The target was a homing endonuclease LAGLIDADG domain-containing protein from Oscillatoriophycideae.

Target sequence: MSTANYYFPKKLEYLAAYLLGYFDGDGCAYVNKGRSGGLVCIVGAWEFTYELARILNMGSVQEHQSKKVYYWRIFSREHIQSFYNFVYTNQSLGLQRKRQKIEQILEGYKRG

Starting nanobody, numbered sequentially along the chain: EVQLVESGGGLVQAGGSLRLSCVASGIPDLSNPMAWYRQPPGNERDWVATILGDLTYYADSVKGRFTVSRDNAKNTLYLQMNSLEPEDTATYYCWDLGRNIWGQGTLVTVSS

Predicted starting complex, target first:
Amino acid sequence: MSTANYYFPKKLEYLAAYLLGYFDGDGCAYVNKGRSGGLVCIVGAWEFTYELARILNMGSVQEHQSKKVYYWRIFSREHIQSFYNFVYTNQSLGLQRKRQKIEQILEGYKRG
Amino acid sequence: EVQLVESGGGLVQAGGSLRLSCVASGIPDLSNPMAWYRQPPGNERDWVATILGDLTYYADSVKGRFTVSRDNAKNTLYLQMNSLEPEDTATYYCWDLGRNIWGQGTLVTVSS
């Protein structure tokens, strides 16, 4: 758990596939009820979530109080759109349910 | 209302250099992940380079010859293209991944 050497892939397509796999396993997408928008998150160790925020230059890291578990989270239309475009542009893989939830979030923003 | 406009394309001899610009209007910054793509005549659009926070990524075919950068004060994304080859001939497009908008493109023609 404390082995903190997260060597994110140097090639973009490998980085995108790496993040997609992580998101499918440990990610979440939540559609706001009754209003536009939502939340996309990935749960992980401090080192992973912090490095993810740094590399993507977006999102915030929230600590779970009782465990060494951290959440990288994004809320804004532009950040969620960036993540979607980055992860899914050349990918046919991944959990359709989670992809569809992100698409729902983005569609909600289009309505205002 | 947000627009991306590419410029700096033109005719250049093999071995030459060009610097492309992608200027954003209607918004305050280019803080989202940004990318350059190119479409050779009669072919599909190919990825060229991505800038993601402080990190830059390049297609193998342009690595070492092209450099992507951004100047936040000018709201401009750049692509410096050195050692140009005839196979670099294409229309070059910039993409703002967060806003999900593309520019109109600028044509680069490299003659031998």
């Amino acid at each position: 758990m404390s082995t903190a050497n997260y060597y994110f892939p140097k090639k973009l397509e490998y980085l995108a596939a790496y993040l997609l796999g992580y998101f499918d396993g440990d990610g979440c997408a939540y559609v706001n009820k009754g209003r536009s928008g939502g939340l996309v998150c990935i749960v992980g160790a401090w080192e992973f979530t912090y490095e993810l925020a740094r590399i993507l230059n977006m999102g915030s890291v929230q600590e779970h109080q009782s465990k060494k578990v951290y959440y990288w989270r994004i809320f804004s239309r532009e950040h969620i759109q960036s993540f979607y475009n980055f992860v899914y542009t050349n990918q046919s893989l991944g959990l359709q349910r989670k992809r569809q939830k992100i698409e729902q979030i983005l569609e909600g923003y289009k309505r205002g | 209302e947000v627009q991306l406009v590419e410029s700096g394309g033109g005719l250049v001899q093999a071995g030459g250099s060009l610097r492309l610009s992608c200027v954003a209007s209607g918004i305050p910054d280019l803080s989202n992940p940004m990318a350059w793509y190119r479409q050779p005549p009669g072919n599909e659009r190919d990825w060229v380079a991505t800038i993601l926070g402080d990190l830059t990524y390049y297609a193998d075919s342009v690595k070492g010859r092209f450099t992507v950068s951004r100047d936040n004060a000018k709201n401009t994304l750049y692509l410096q293209m050195n050692s140009l080859e005839p196979e670099d001939t294409a229309t070059y497009y910039c993409w703002d991944l967060g806003r999900n908008i593309w520019g109109q493109g600028t044509l680069v023609t490299v003659s031998s």

All structures and binding changes here were predicted by computer, and none was measured experimentally.

Trial 1 made the replacement N32->F in the nanobody's CDR1, and the calculation strongly disfavored it. N32 had hydrogen-bonded to the target's E78, whereas the variant could not be docked with confidence. A phenyl ring is bulky and cannot replace that bond, which suggested that this position needed a polar side chain. The starting design remained the reference.

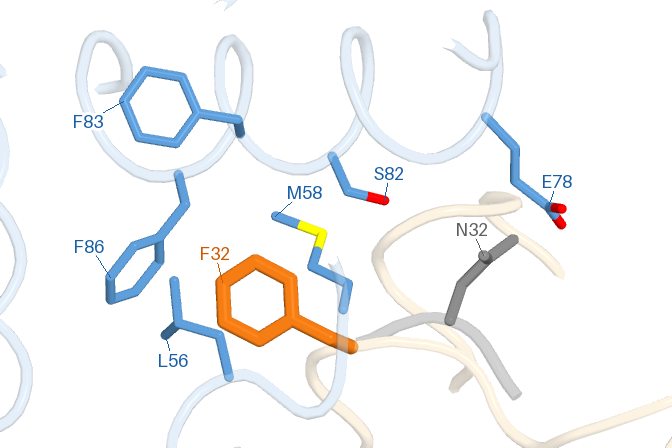
N32->F near target E78, S82 and F86, with the old side chain in gray, the new one in orange and target residues in blue. Dashes in these pictures mark polar contacts in a single prediction; the discussion ignores those that don't recur across predictions.

Trial 2 tried P33->M, also in CDR1, and was predicted to boost binding. Proline had touched only the target's S82, but methionine reached L56, M58 and F86 as well. Its long, flexible side chain probably suited this hydrophobic patch. Nearby, binder N32 traded its bond to E78 for bonds to the backbone of target L56 and N57, while binder S31 came to rest against E78 and R99 lost its packing there. This variant became the reference.

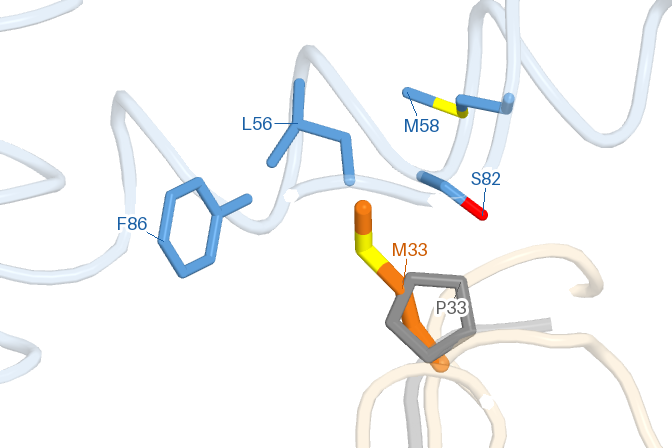
P33->M with target L56, M58, S82 and F86.

Trial 3 combined M33->A/Y57->D and was far inferior by the score. Alanine gave up the hydrophobic patch and only grazed target S82. In CDR2, Y57 had lain against target L12; aspartate kept that contact, bonded to L12's backbone and formed a salt bridge with K11. However, the pose shifted, and the binder's framework lost both W47's contact with L12 and D60's salt bridge to K11. The new polar contacts apparently did not make up for the losses, though neither replacement could be blamed alone.

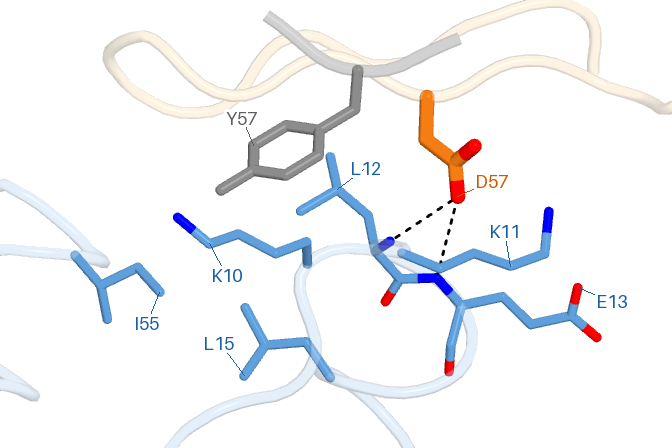
Y57->D with target K10, K11, L12 and E13.

Trial 4, L55->N/L97->M, was favored by the calculation. In CDR2, leucine had packed against the target's I55, and asparagine instead hydrogen-bonded to that residue's backbone. In CDR3, methionine preserved leucine's backbone bond to target N85 and its packing against N85 and F86. The new hydrogen bond was a plausible source of the gain, but the replacements were not tested separately. Both entered the reference, joining M33.

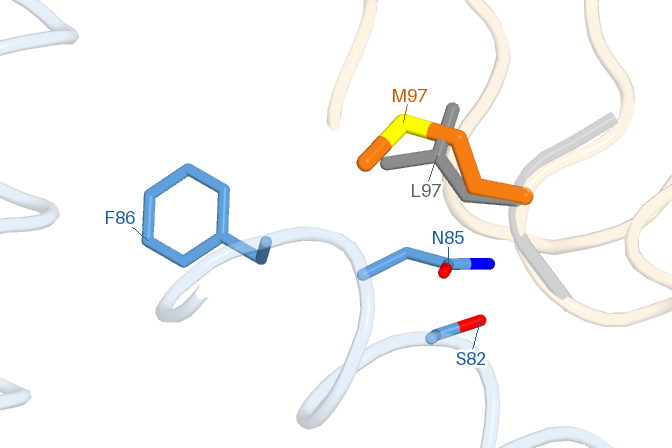
L97->M with target S82, N85 and F86.

In trial 5, W95->N in CDR3 was predicted to diminish binding. Tryptophan had covered N85 and T89 on a target helix, while asparagine made no lasting contact. The smaller side chain probably could not span the gap filled by the indole ring, and the reference kept W95.

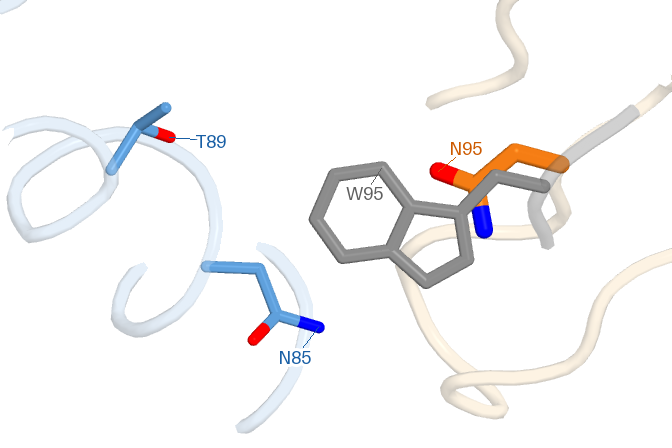
W95->N with target N85 and T89.

Trial 6 introduced S31->Y/N100->T, which proved inferior by the score. Serine had packed only on target E78; tyrosine lay against E78, H79 and S82, hydrogen-bonding to the first two through their backbone and also to S82. In CDR3, N100 had packed on target Q81 and bonded to N85, but threonine scarcely reached either. The contacts of binder M33 with F86 and W95 with T89 also vanished, as did G98's backbone bond to S82. Gains at one position seemed to be outweighed by losses across the interface.

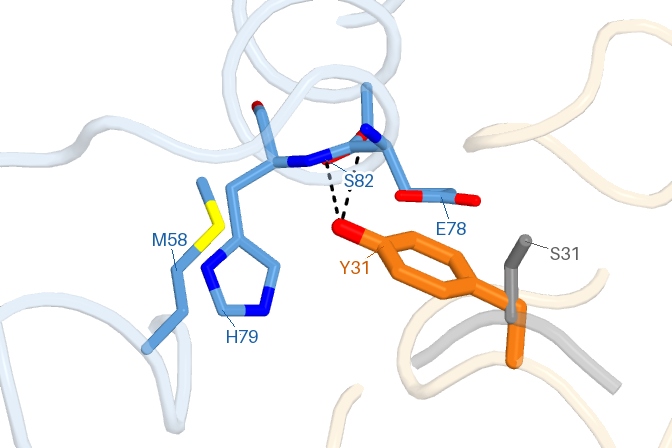
S31->Y with target E78, H79 and S82.

Trial 7 tested N100->G alone, and predicted binding fell sharply. Glycine had no side chain to rest on target Q81 or bond to N85, and no reliable pose emerged. The asparagine's amide may have helped anchor CDR3 to this helix.

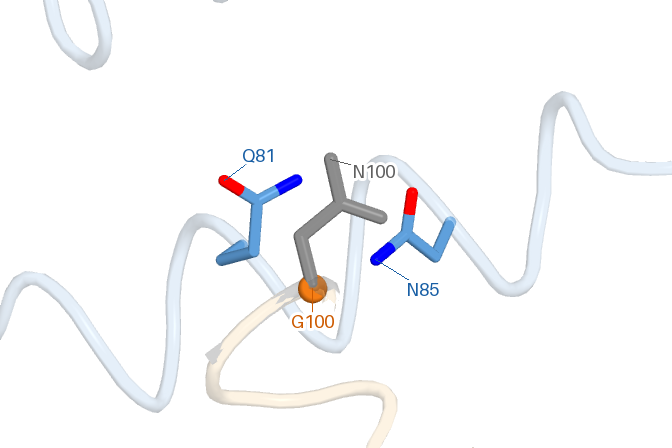
N100->G with target Q81 and N85.

The calculation heavily disfavored the L52->I/G98->V pair of trial 8. In CDR2, isoleucine added target L56 to leucine's contact with F86. In CDR3, valine packed against target E78 and S82 but lost glycine's backbone bond to S82. Elsewhere, binder N32 lost its bond to the N57 backbone, M33 left M58, and D60 came close to the like-charged target E13. Crowding by valine was one possible cause, but this trial alone could not separate the two replacements.

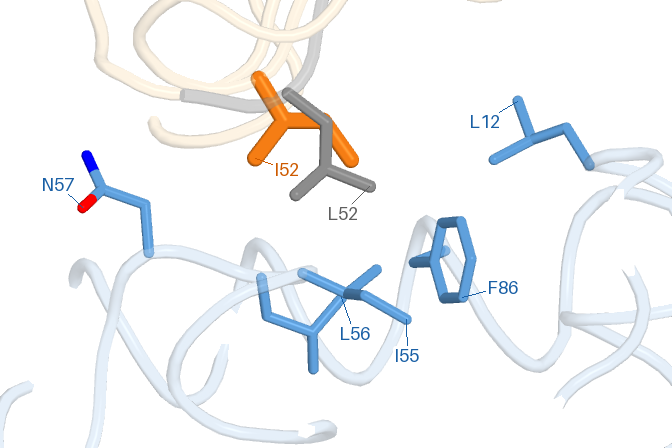
L52->I with target L12, I55, L56 and F86.

Trial 9, G98->Q/N100->A, was much inferior by the score and gave no trustworthy pose. Glutamine added bulk where glycine's backbone had bonded to target S82, and alanine removed the amide that had bonded to N85. Either change could have unsettled CDR3.

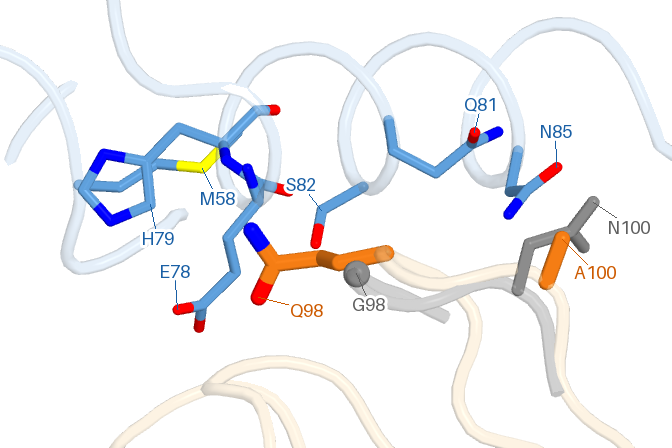
G98->Q/N100->A laid onto the earlier design's pose, with target E78, Q81, S82 and N85.

With Y57->K, trial 10 was predicted to diminish binding greatly. The tyrosine had packed against target L12, and the lysine variant could not be placed with confidence. Losing the ring's flat surface probably mattered, and a positive charge may also have been unwelcome near the target's K10 and K11.

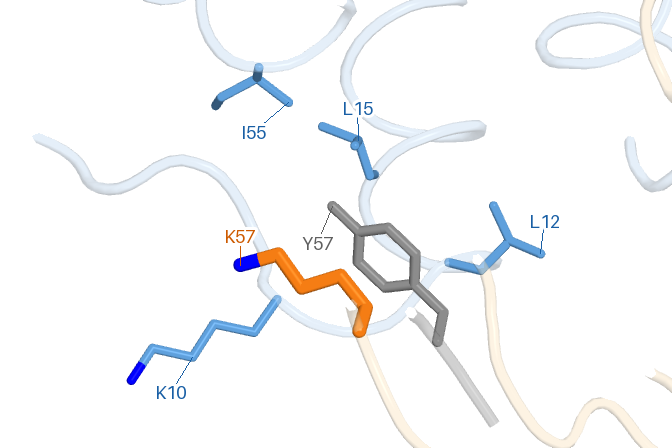
Y57->K with target K10, L12, L15 and I55.

Trial 11 made the replacement N100->I and was strongly disfavored by the calculation, with no dependable pose. Isoleucine is close to asparagine in size but cannot form its side-chain hydrogen bond to target N85. Filling the space beside Q81 was apparently not enough.

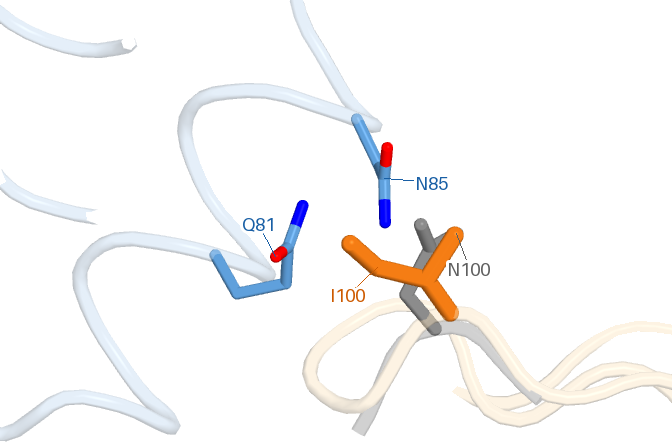
N100->I laid onto the earlier design's pose, with target Q81 and N85.

In trial 12, L30->I/Y57->R came out far inferior by the score. L30 in CDR1 had only brushed target E78, whereas Y57 had packed on L12, and the variant had no well-defined binding position. Arginine again put a charge in place of the aromatic ring, echoing the lysine result, although a contribution from I30 could not be excluded.

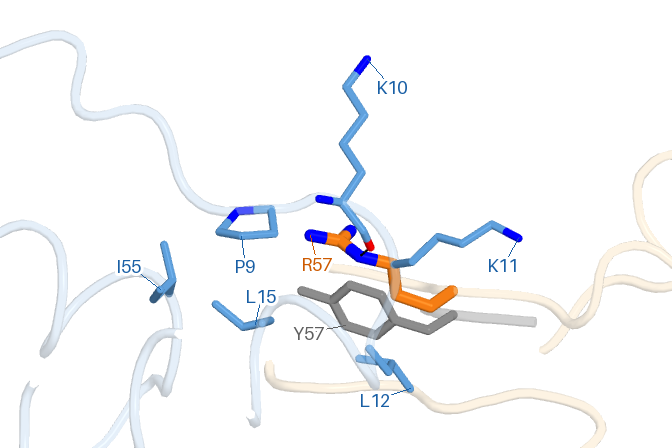
Y57->R with target K10, K11 and L12.

Trial 13 paired M33->L/R99->Y, and predicted binding dropped steeply. M33 had spanned target L56, M58, S82 and F86, while R99 in CDR3 had made only a glancing contact with E78. Branched leucine may have fitted the patch poorly, or removing a positive charge near E78 may have hurt. With no credible pose, the contacts could not settle the question.

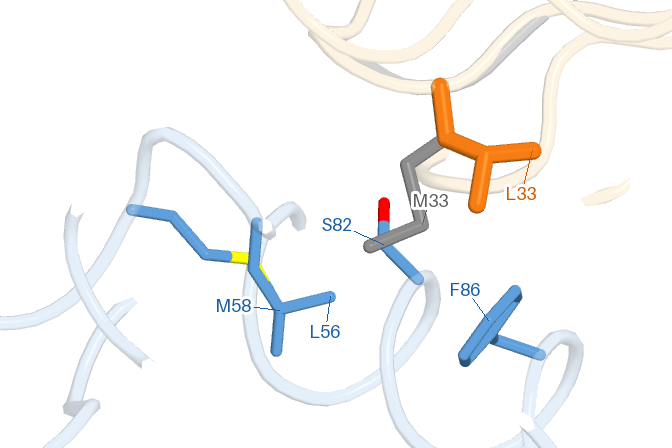
M33->L laid onto the earlier design's pose, with target L56, M58, S82 and F86.

N100->V, in trial 14, was also heavily disfavored by the calculation and left the pose uncertain. Like glycine and isoleucine, valine lacked a polar group for target N85. Together with threonine's poor reach, this suggested that both the length and the amide of asparagine mattered.

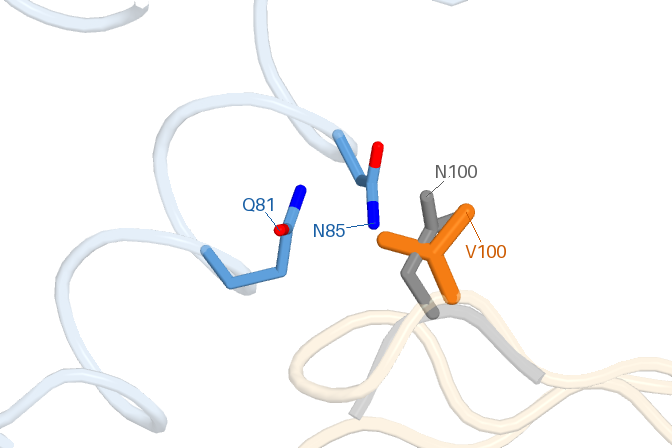
N100->V laid onto the earlier design's pose, with target Q81 and N85.

Trial 15 tested L52->I on its own, and it was superior by the score. Leucine had packed on target F86, and isoleucine touched both F86 and L56. Moving the branch closer to the backbone seemed to improve the fit against the patch shared with binder M33. The result also pointed to G98->V as the likely liability in trial 8. I52 was carried into the reference.

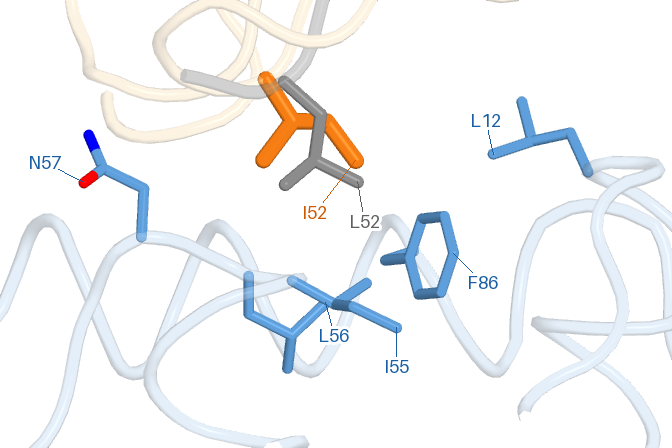
L52->I with target I55, L56, N57 and F86.

Trial 16, M97->N/G98->H, was predicted to diminish binding by a wide margin. Asparagine kept the backbone bond to target N85 and gained bonds to S82, but gave up methionine's packing on N85 and F86. Histidine lost glycine's bond to S82, instead packing on E78 and Q81 and bonding to N85 and the E78 backbone. Binder W47 and D60 gained packing on target E13 and K11, respectively, while CDR1 lost the S31 and N32 contacts with E78 and the M33 contact with L56. The extra hydrogen bonds apparently did not repay the lost packing, although each replacement's share was unknown.

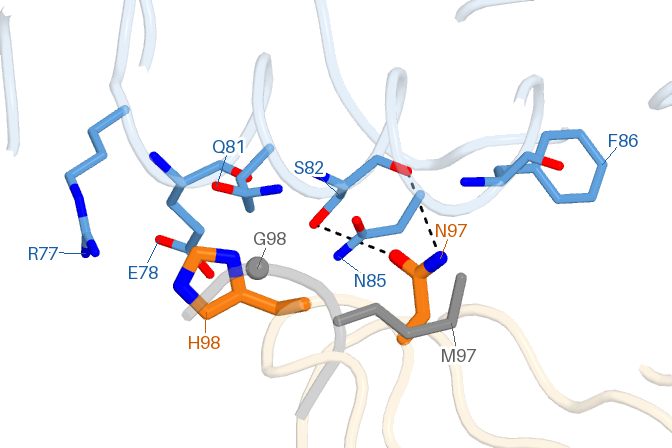
M97->N/G98->H with target E78, Q81, S82, N85 and F86.

The best design overall came from trial 15 and carried P33->M/L52->I/L55->N/L97->M. It was far superior to the start by the score, and its interface was predicted with confidence.

Final sequence: EVQLVESGGGLVQAGGSLRLSCVASGIPDLSNMMAWYRQPPGNERDWVATIIGDNTYYADSVKGRFTVSRDNAKNTLYLQMNSLEPEDTATYYCWDMGRNIWGQGTLVTVSS

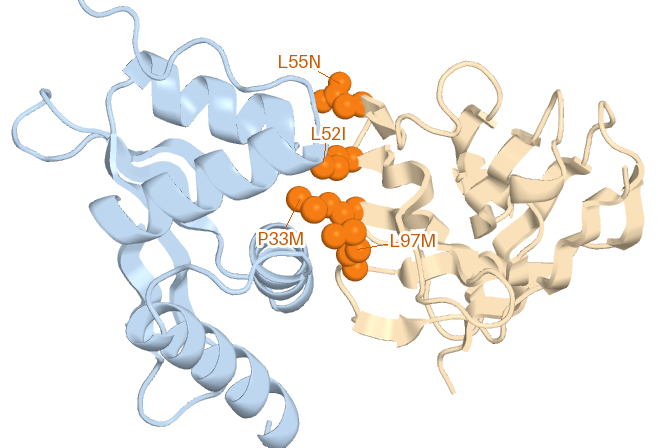
The whole final complex, with the target in pale blue, the binder in pale orange and the side chains that differ from the start as orange spheres.

For this target, the predictions favored good coverage of the hydrophobic patch formed by L56, M58 and F86. Flexible methionine at binder position 33 and isoleucine at 52 supplied it, with M97 also against F86. Large aromatics were preferred on either side: binder W95 over target N85 and T89, and Y57 against L12, alongside W47 and T50. Binder D60 added a salt bridge to target K11.

The predictions also favored well-placed amides, with binder N32 bonding to target L56 and N57, and N100 to N85. N55, bonded to the target's I55 backbone, suited the site too, though it was tested only together with M97. Glycine was preferred at 98, probably because it let the CDR3 backbone approach target S82.

The changes to avoid, by these calculations, were a bulky nonpolar ring at binder position 32, a small side chain at 95, a charge at 57 and loss of the amide at 100. Paired replacements also argued against shortening residue 33 or adding a side chain at 98. New contacts were not favored when they came at the expense of these anchors.